# Reshaping a nanobody against peptidyl-tRNA hydrolase

The surface this nanobody covered on a eukaryotic peptidyl-tRNA hydrolase was built from a beta strand and the loop that followed it, with helices on either side. It presented hydrophobic and aromatic side chains, bordered by charged ones.

Target sequence: MQENTIVQYILINKEILDKKWPLGSIIAQACHACIAVIAENIDDQIVKEYISAEKINNMHKIILKVDDSNELKKLSSVLDKESLKYKIWIEYPENVLSAVAIKPYYKDTVKDYFKKYQLLRKL

Starting nanobody: QLQLVESGGGLVQAGGSLRLSCTASGSADDMGWFRQGPGKEREFVAVIYLFFGGTYYVDSVKGRFTISRDNAKNTLYLQMNSLKSEDTAVYYCAAHRTTGGFKEYWGKGTRVTVSS

Folding the sequences together gives this model.
Amino acid sequence: MQENTIVQYILINKEILDKKWPLGSIIAQACHACIAVIAENIDDQIVKEYISAEKINNMHKIILKVDDSNELKKLSSVLDKESLKYKIWIEYPENVLSAVAIKPYYKDTVKDYFKKYQLLRKL
Amino acid sequence: QLQLVESGGGLVQAGGSLRLSCTASGSADDMGWFRQGPGKEREFVAVIYLFFGGTYYVDSVKGRFTISRDNAKNTLYLQMNSLKSEDTAVYYCAAHRTTGGFKEYWGKGTRVTVSS
Repeated sequence: MQENTIVQYILINKEILDKKWPLGSIIAQACHACIAVIAENIDDQIVKEYISAEKINNMHKIILKVDDSNELKKLSSVLDKESLKYKIWIEYPENVLSAVAIKPYYKDTVKDYFKKYQLLRKL
Repeated sequence: QLQLVESGGGLVQAGGSLRLSCTASGSADDMGWFRQGPGKEREFVAVIYLFFGGTYYVDSVKGRFTISRDNAKNTLYLQMNSLKSEDTAVYYCAAHRTTGGFKEYWGKGTRVTVSS
């Protein structure tokens, strides 16, 4: 079993689910955040591997939900303390912290930071 | 830690133009303008994403307002053309920084009054 899987964690702020944003709008938040964090870290070696010709068909993602903006900010502080790269997406005009995407990492090196969050199973 | 100082507000006749400036003491992930009219809640006007330069505007100002940035001067601009009385507001510069934990920064505002 390969424990070297590169994964990208994405967390959707449950507030946009509770406000019943259109499904397309919710999906776009994840897309914005994950593309932005890749673009901002394009020279990172793990990012290069994640999007390489060898692995482009195996871009594993784990999509979770976070309860509210306060919990999202607490997560960002943990990620900063551990020197993990991430991008909070702020959606306009609403000025809402809609999602956070973590830079791709080997799953085993980061998974414990995300164990408390539930999978996004339905919208 | 990030200081934002707005300037360029004033009194202008409808149909006129103003350029607002916001000088930042450092870098951010995005910068933008919000405004608060008399008796109204603060509303989004425009934002520029500093990494890739993309811009976004509220519908009511599209085609009339242009947001831009001079990276060398750490200065954000809002060019406001074809001003209307409903544009009367205090305009606030805002910035978000996500590296080092999420932080939101606001200027003190600059007043724009559009007379009919």

All structures and binding changes here were computed, and none was measured. Residues are numbered sequentially along each chain, not by an antibody scheme. Every swap was made in the nanobody, and each variant was built on and compared with the running best.

## 1. F to N at position 51

Swapping F to N at position 51 gave a predicted loss in affinity. The ring had rested against target A39 and E40, and the small polar amide probably could not replace that surface. The variant had no reliable placement and was dropped.

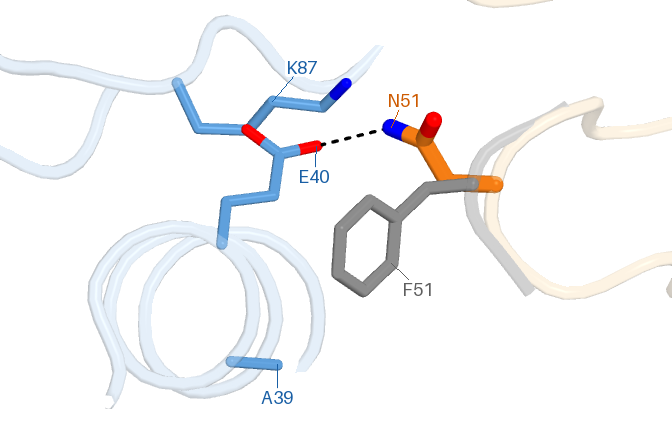
F to N at position 51 near target A39, E40 and K87, with the old side chain gray, the new one orange and target residues blue. Dashes in these pictures mark polar contacts in a single prediction; a bond that most other predictions lack is treated as absent in the text.

## 2. Y to F at position 49

Predicted affinity stayed about level with Y to F at position 49. Tyrosine had touched target W89 and Y92, while phenylalanine kept only Y92. The hydroxyl apparently added little, and the starting design remained the running best.

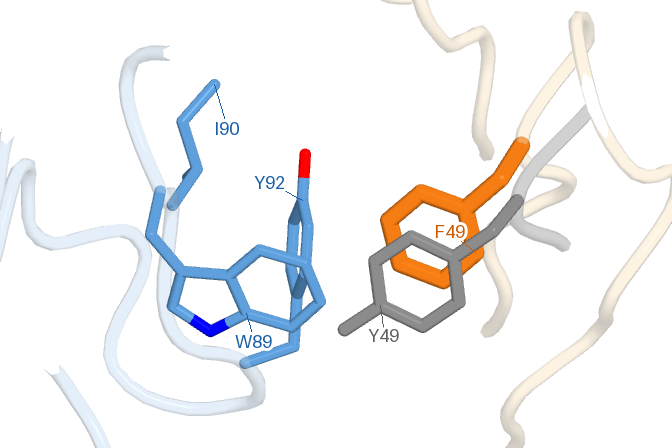
Y to F at position 49, with target W89, I90 and Y92.

## 3. D to S at position 30

The swap of D to S at position 30 seemed to hurt predicted binding badly. Aspartate had hydrogen-bonded to target Y92, and serine left the complex uncertain. Its hydroxyl may have been too short in reach to stand in for the carboxylate.

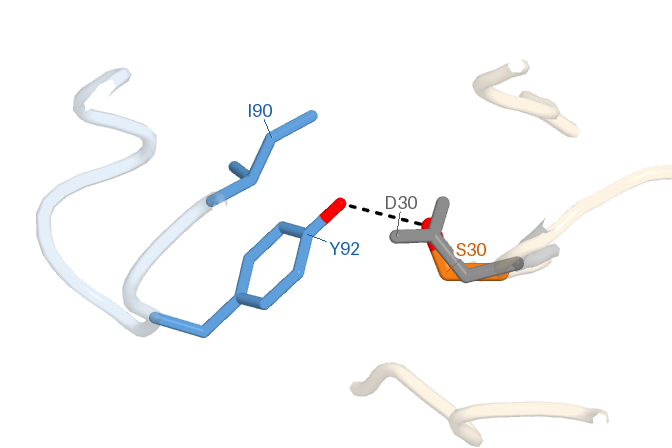
D to S at position 30, with target I90 and Y92.

## 4. D to A at position 30

With D to A at position 30, binding was expected to weaken. A methyl group cannot hydrogen-bond to target Y92, and again no dependable arrangement emerged. Both replacements suggested that this bond mattered, and aspartate stayed.

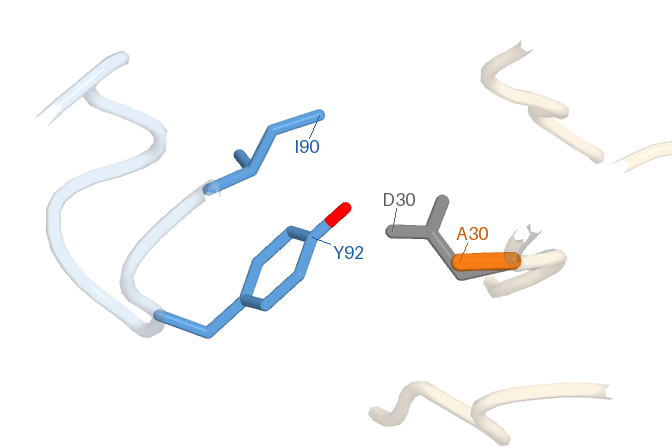
D to A at position 30, with target I90 and Y92.

## 5. T to S at position 99 and F to Y at position 102

Together, T to S at position 99 and F to Y at position 102 were predicted to stabilize binding. Threonine had only grazed target D80, whereas serine lay against target K87. Tyrosine kept the old ring's contacts with target K73, I88 and L97 but lost I90.

Nearby, binder T98 gained packing and a hydrogen bond with target K87, plus a backbone-to-backbone bond with target I88. A closer fit along the strand may explain the gain, though neither swap was tested alone. This variant became the running best.

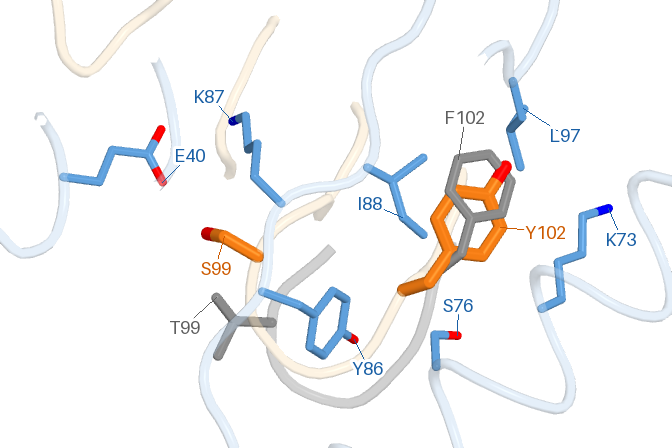
T to S at position 99 and F to Y at position 102, with target residues including K73, K87, I88 and L97.

## 6. Y to W at position 49 and F to D at position 51

Combining Y to W at position 49 with F to D at position 51 brought a large loss in computed affinity. Tyrosine had met target W89 and Y92, and phenylalanine target E40, but the variant could not be placed with confidence. Tryptophan's bulk or repulsion between aspartate and E40 could have been responsible.

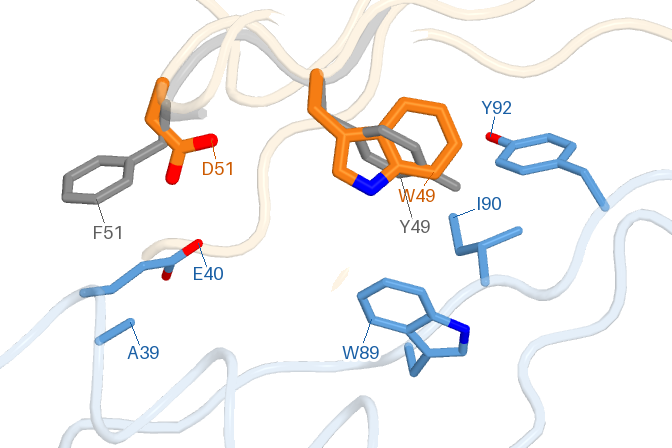
Y to W at position 49 and F to D at position 51, laid onto the earlier pose near target A39, E40, W89 and Y92.

## 7. F to N at position 52

Predicted affinity went down with F to N at position 52. The ring had leaned on target A39, whereas asparagine found no lasting partner, and binder F51 also lost touch with target E40. The adjacent rings probably supported each other against this helix.

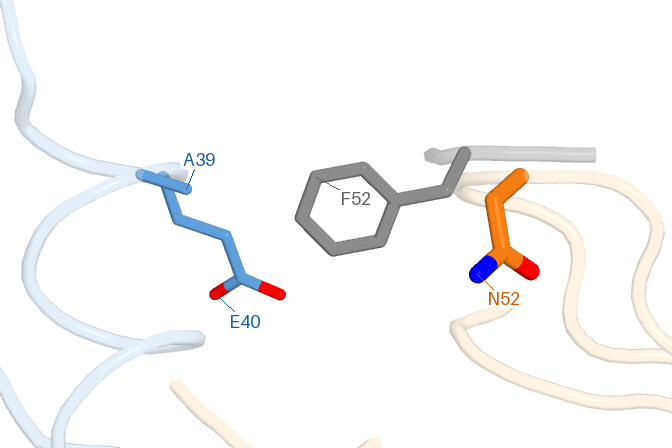
F to N at position 52, with target A39 and E40.

## 8. H to L at position 96 and G to Y at position 101

Pairing H to L at position 96 with G to Y at position 101 appeared to harm modelled binding severely. Histidine had touched target I90 and hydrogen-bonded to Y92, while the glycine backbone had bonded to target D80 and Y86. No trustworthy complex emerged, and the loss of a polar ring could not be separated from the added bulk.

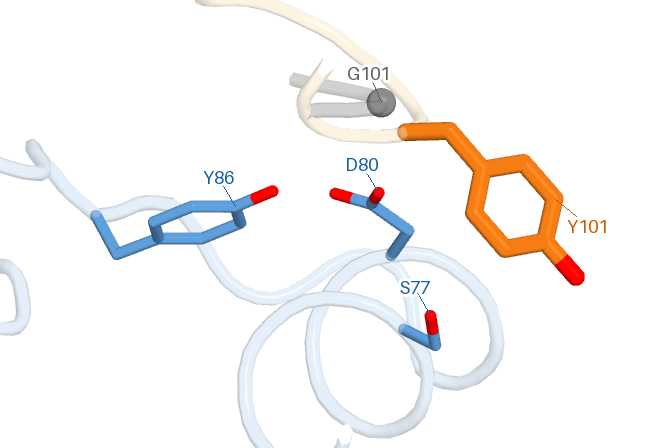
G to Y at position 101, with target S77, D80 and Y86.

## 9. G to N at position 101

With G to N at position 101, binding was expected to strengthen. Asparagine kept the backbone hydrogen bonds to target D80 and Y86, and binder S99 gained one to target K87. The benefit was probably indirect, perhaps from steadying the binder's loop with a residue less flexible than glycine. This became the running best.

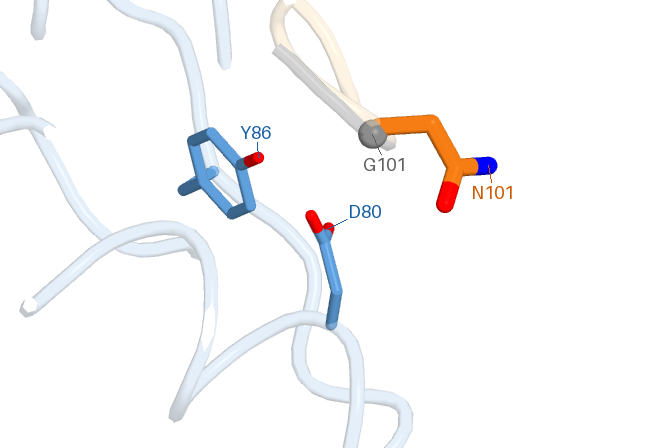
G to N at position 101, with target D80 and Y86.

## 10. D to R at position 29

Changing D to R at position 29 was predicted to be strongly destabilizing for binding. Aspartate had sat near the similarly charged target E40, so a positive charge looked attractive, yet the variant had no reliable placement. The contacts did not explain this result.

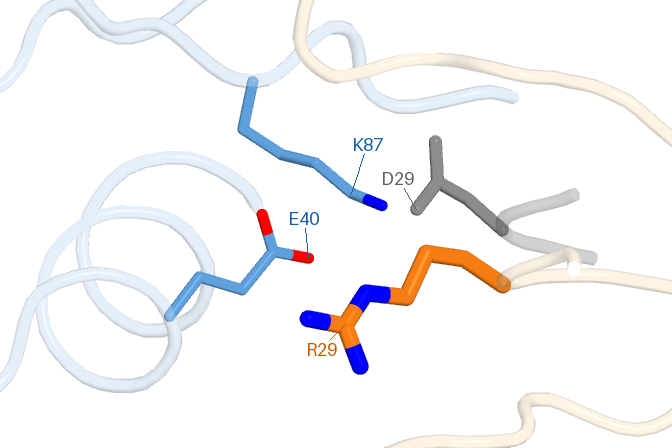
D to R at position 29, with target E40 and K87.

## 11. F to I at position 52 and Y to M at position 56

The variant with F to I at position 52 and Y to M at position 56 showed a large predicted loss in affinity. Isoleucine lost the ring's hold on target A36 and A39, while methionine kept target Y92 but gave up P93. Hydrophobicity without the aromatic shape seemed insufficient, although each swap's share was unknown.

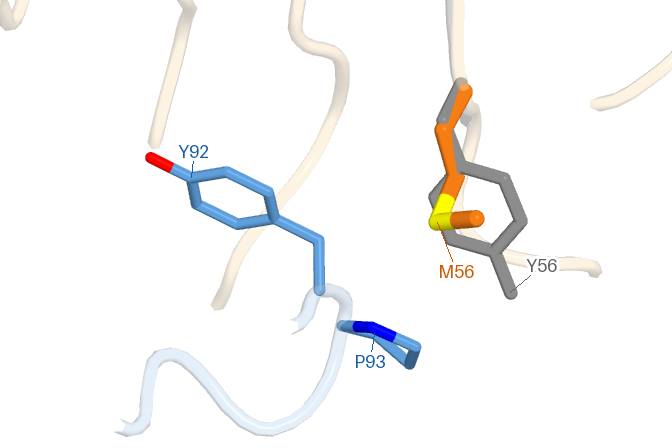
Y to M at position 56, with target Y92 and P93.

## 12. G to S at position 100

Computed affinity was essentially flat after G to S at position 100. Both residues merely brushed target D80 and Y86, suggesting room for a small side chain but little for it to do. The running best kept glycine.

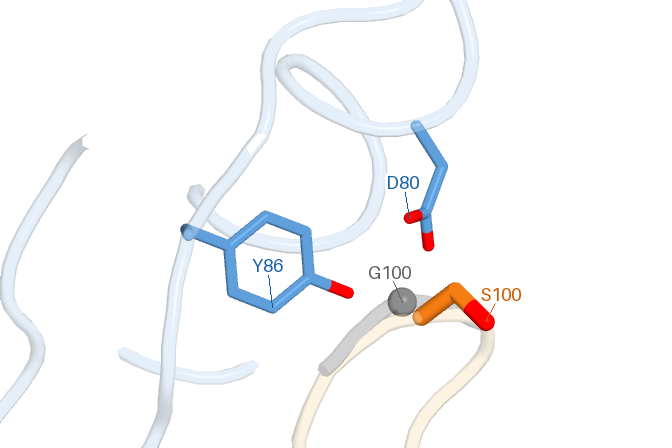
G to S at position 100, with target D80 and Y86.

## 13. T to Y at position 98

Swapping T to Y at position 98 seemed to damage predicted binding greatly. Threonine had nestled against target K87, I88 and I90, hydrogen-bonding to K87 and the I88 backbone. With tyrosine the complex was uncertain, perhaps because a large ring suited this close approach poorly.

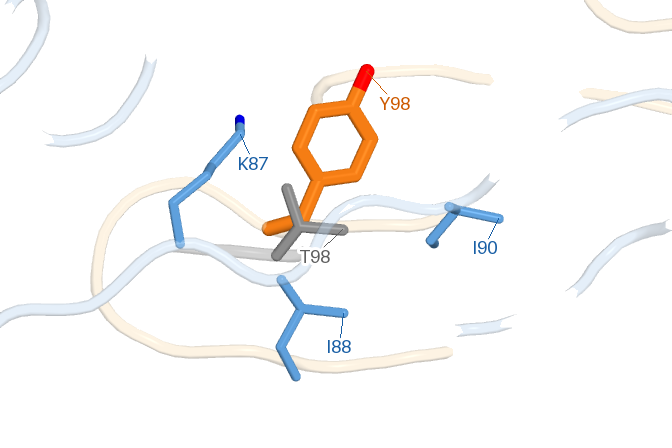
T to Y at position 98, with target K87, I88 and I90.

## 14. H to E at position 96

With H to E at position 96, binding was expected to weaken sharply. Histidine had combined packing against target I90 with a hydrogen bond to Y92. Glutamate yielded no convincing arrangement, plausibly because it put a charge beside a hydrophobic side chain.

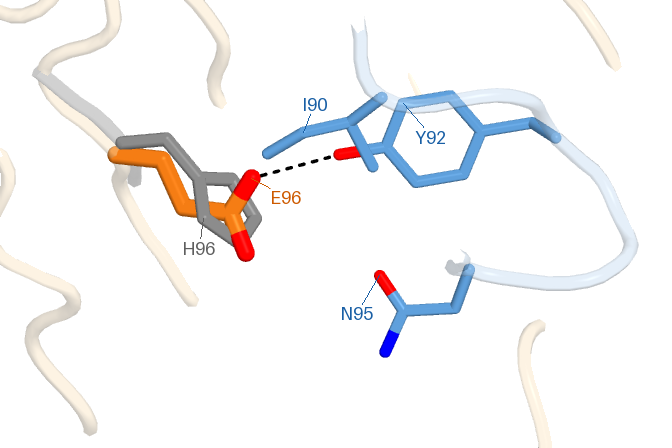
H to E at position 96, with target I90, Y92 and N95.

## 15. Y to R at position 49

The predicted verdict on Y to R at position 49 was strong stabilization of binding. Arginine preserved the contacts with target W89 and Y92 and added a hydrogen bond to the target's I90 backbone. Binder D30 also settled against target Y92. Arginine's long chain and flat, hydrogen-donating tip likely let it lie along aromatic rings while reaching a backbone carbonyl. This became the running best.

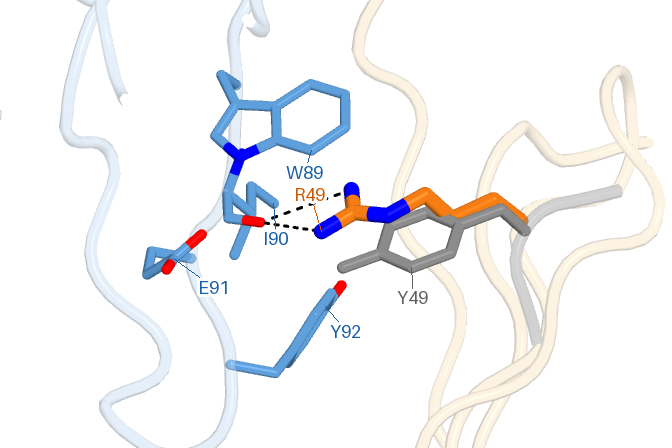
Y to R at position 49, with target W89, I90, E91 and Y92.

## 16. Y to I at position 102

Exchanging Y to I at position 102 produced little change in predicted affinity. Isoleucine kept target I88 and traded K73 and L97 for Y86. Binder H96 and E104 gained hydrogen bonds to target N95, the backbone bond to target Y86 passed from binder N101 to G100, and binder S99 lost its bond to target K87. These shifts apparently cancelled, and tyrosine stayed.

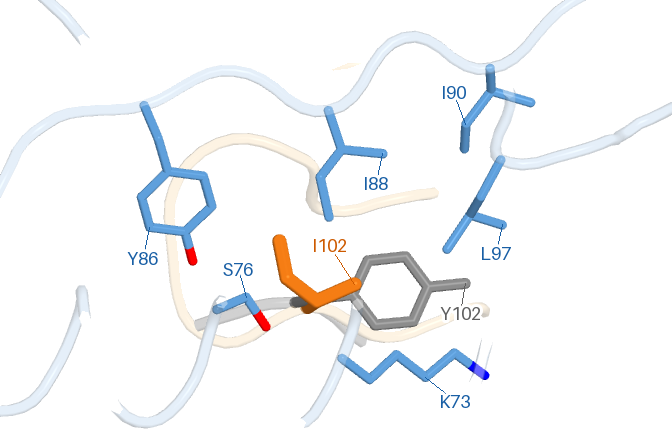
Y to I at position 102, with target residues including K73, Y86, I88 and L97.

## 17. R to I at position 49 and T to W at position 98

Modelled affinity fell steeply with R to I at position 49 and T to W at position 98. Both original residues had hydrogen-bonded to the target strand's backbone, at I90 and I88 respectively, and the variant could not be placed reliably. Either the missing arginine tip or the bulky tryptophan could have contributed.

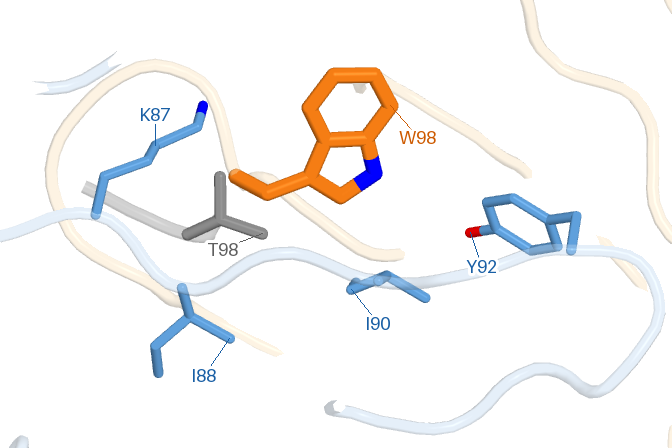
T to W at position 98, with target K87, I88, I90 and Y92.

## 18. R to D at position 49

The swap of R to D at position 49 seemed to hurt predicted binding. Aspartate held none of arginine's contacts with target W89, I90 and Y92, probably being too short and unable to donate a hydrogen bond. Binder D30, F51 and F52 also lost packing against target Y92, A39 and A36, respectively.

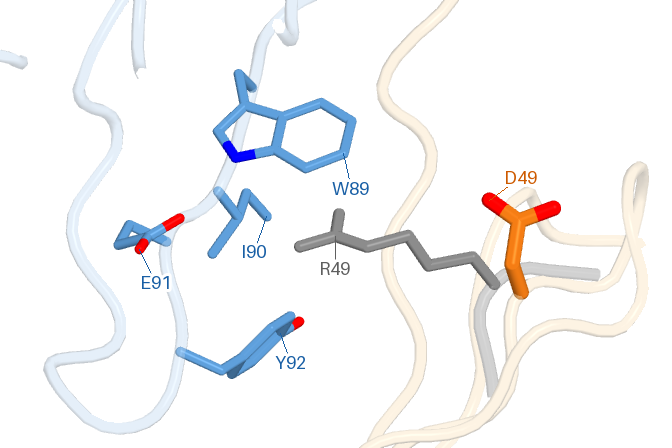
R to D at position 49, with target W89, I90, E91 and Y92.

## 19. T to Y at position 98

When T to Y at position 98 was applied again, now alongside binder R49, binding was expected to weaken greatly. Tyrosine still touched target K87, I88 and I90, but the hydrogen bond to K87 and the backbone pairing with I88 gave way to a backbone bond to Y86 and a side-chain bond to the I88 backbone.

Binder S99 lost its bonds to target E40 and K87, and binder F51 left target A39. New contacts from binder F52, H96 and N101 to target E40, N95 and S77, respectively, apparently could not compensate.

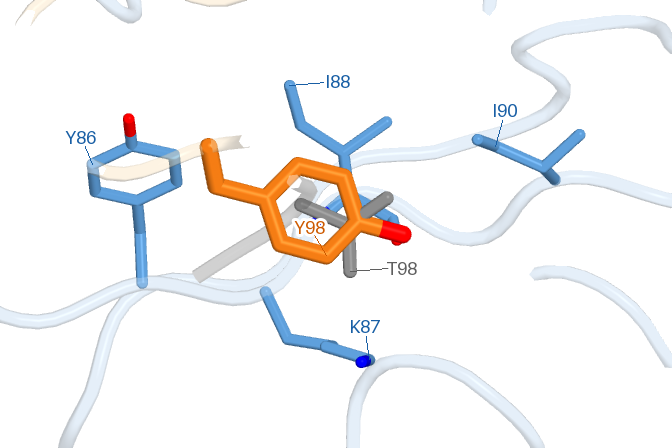
T to Y at position 98, with target Y86, K87, I88 and I90.

## What this target wants from a binder

The overall best was variant 15, which carried R49, S99, N101 and Y102. Its interface was modelled with confidence, and its predicted binding was far better than the starting design's.

Final nanobody: QLQLVESGGGLVQAGGSLRLSCTASGSADDMGWFRQGPGKEREFVAVIRLFFGGTYYVDSVKGRFTISRDNAKNTLYLQMNSLKSEDTAVYYCAAHRTSGNYKEYWGKGTRVTVSS

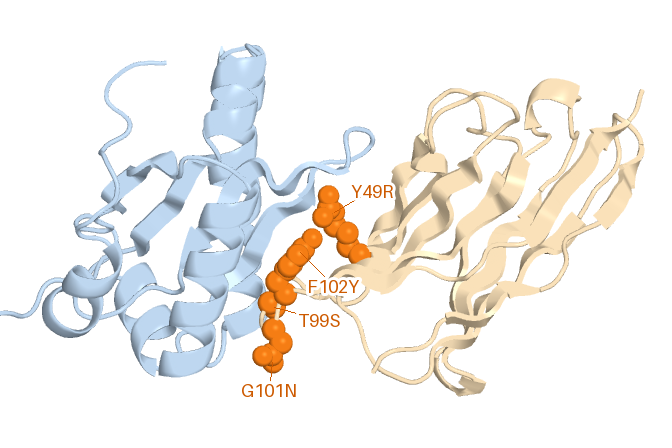
The final complex, with the target pale blue, the binder pale orange and side chains that differ from the start as orange spheres.

The predictions favored hydrogen bonds to the target strand's backbone, from a long donor, arginine, at binder position 49 and from the backbone of a compact threonine at 98. Around target Y92 they favored binder D30 and H96 as hydrogen-bond partners, with less direct support for a ring at 56. Against the helix bearing target A36, A39 and E40, they preferred phenylalanines at 51 and 52.

The binder's loop allowed more choice. Serine at 99 with tyrosine at 102 helped as a pair and asparagine helped at 101, while serine at 100 and isoleucine at 102 were tolerated. The predictions argued against large rings at 98, acids at 49 or 96, small polar residues at 51 or 52, shortening D30, and reversing the charge at 29.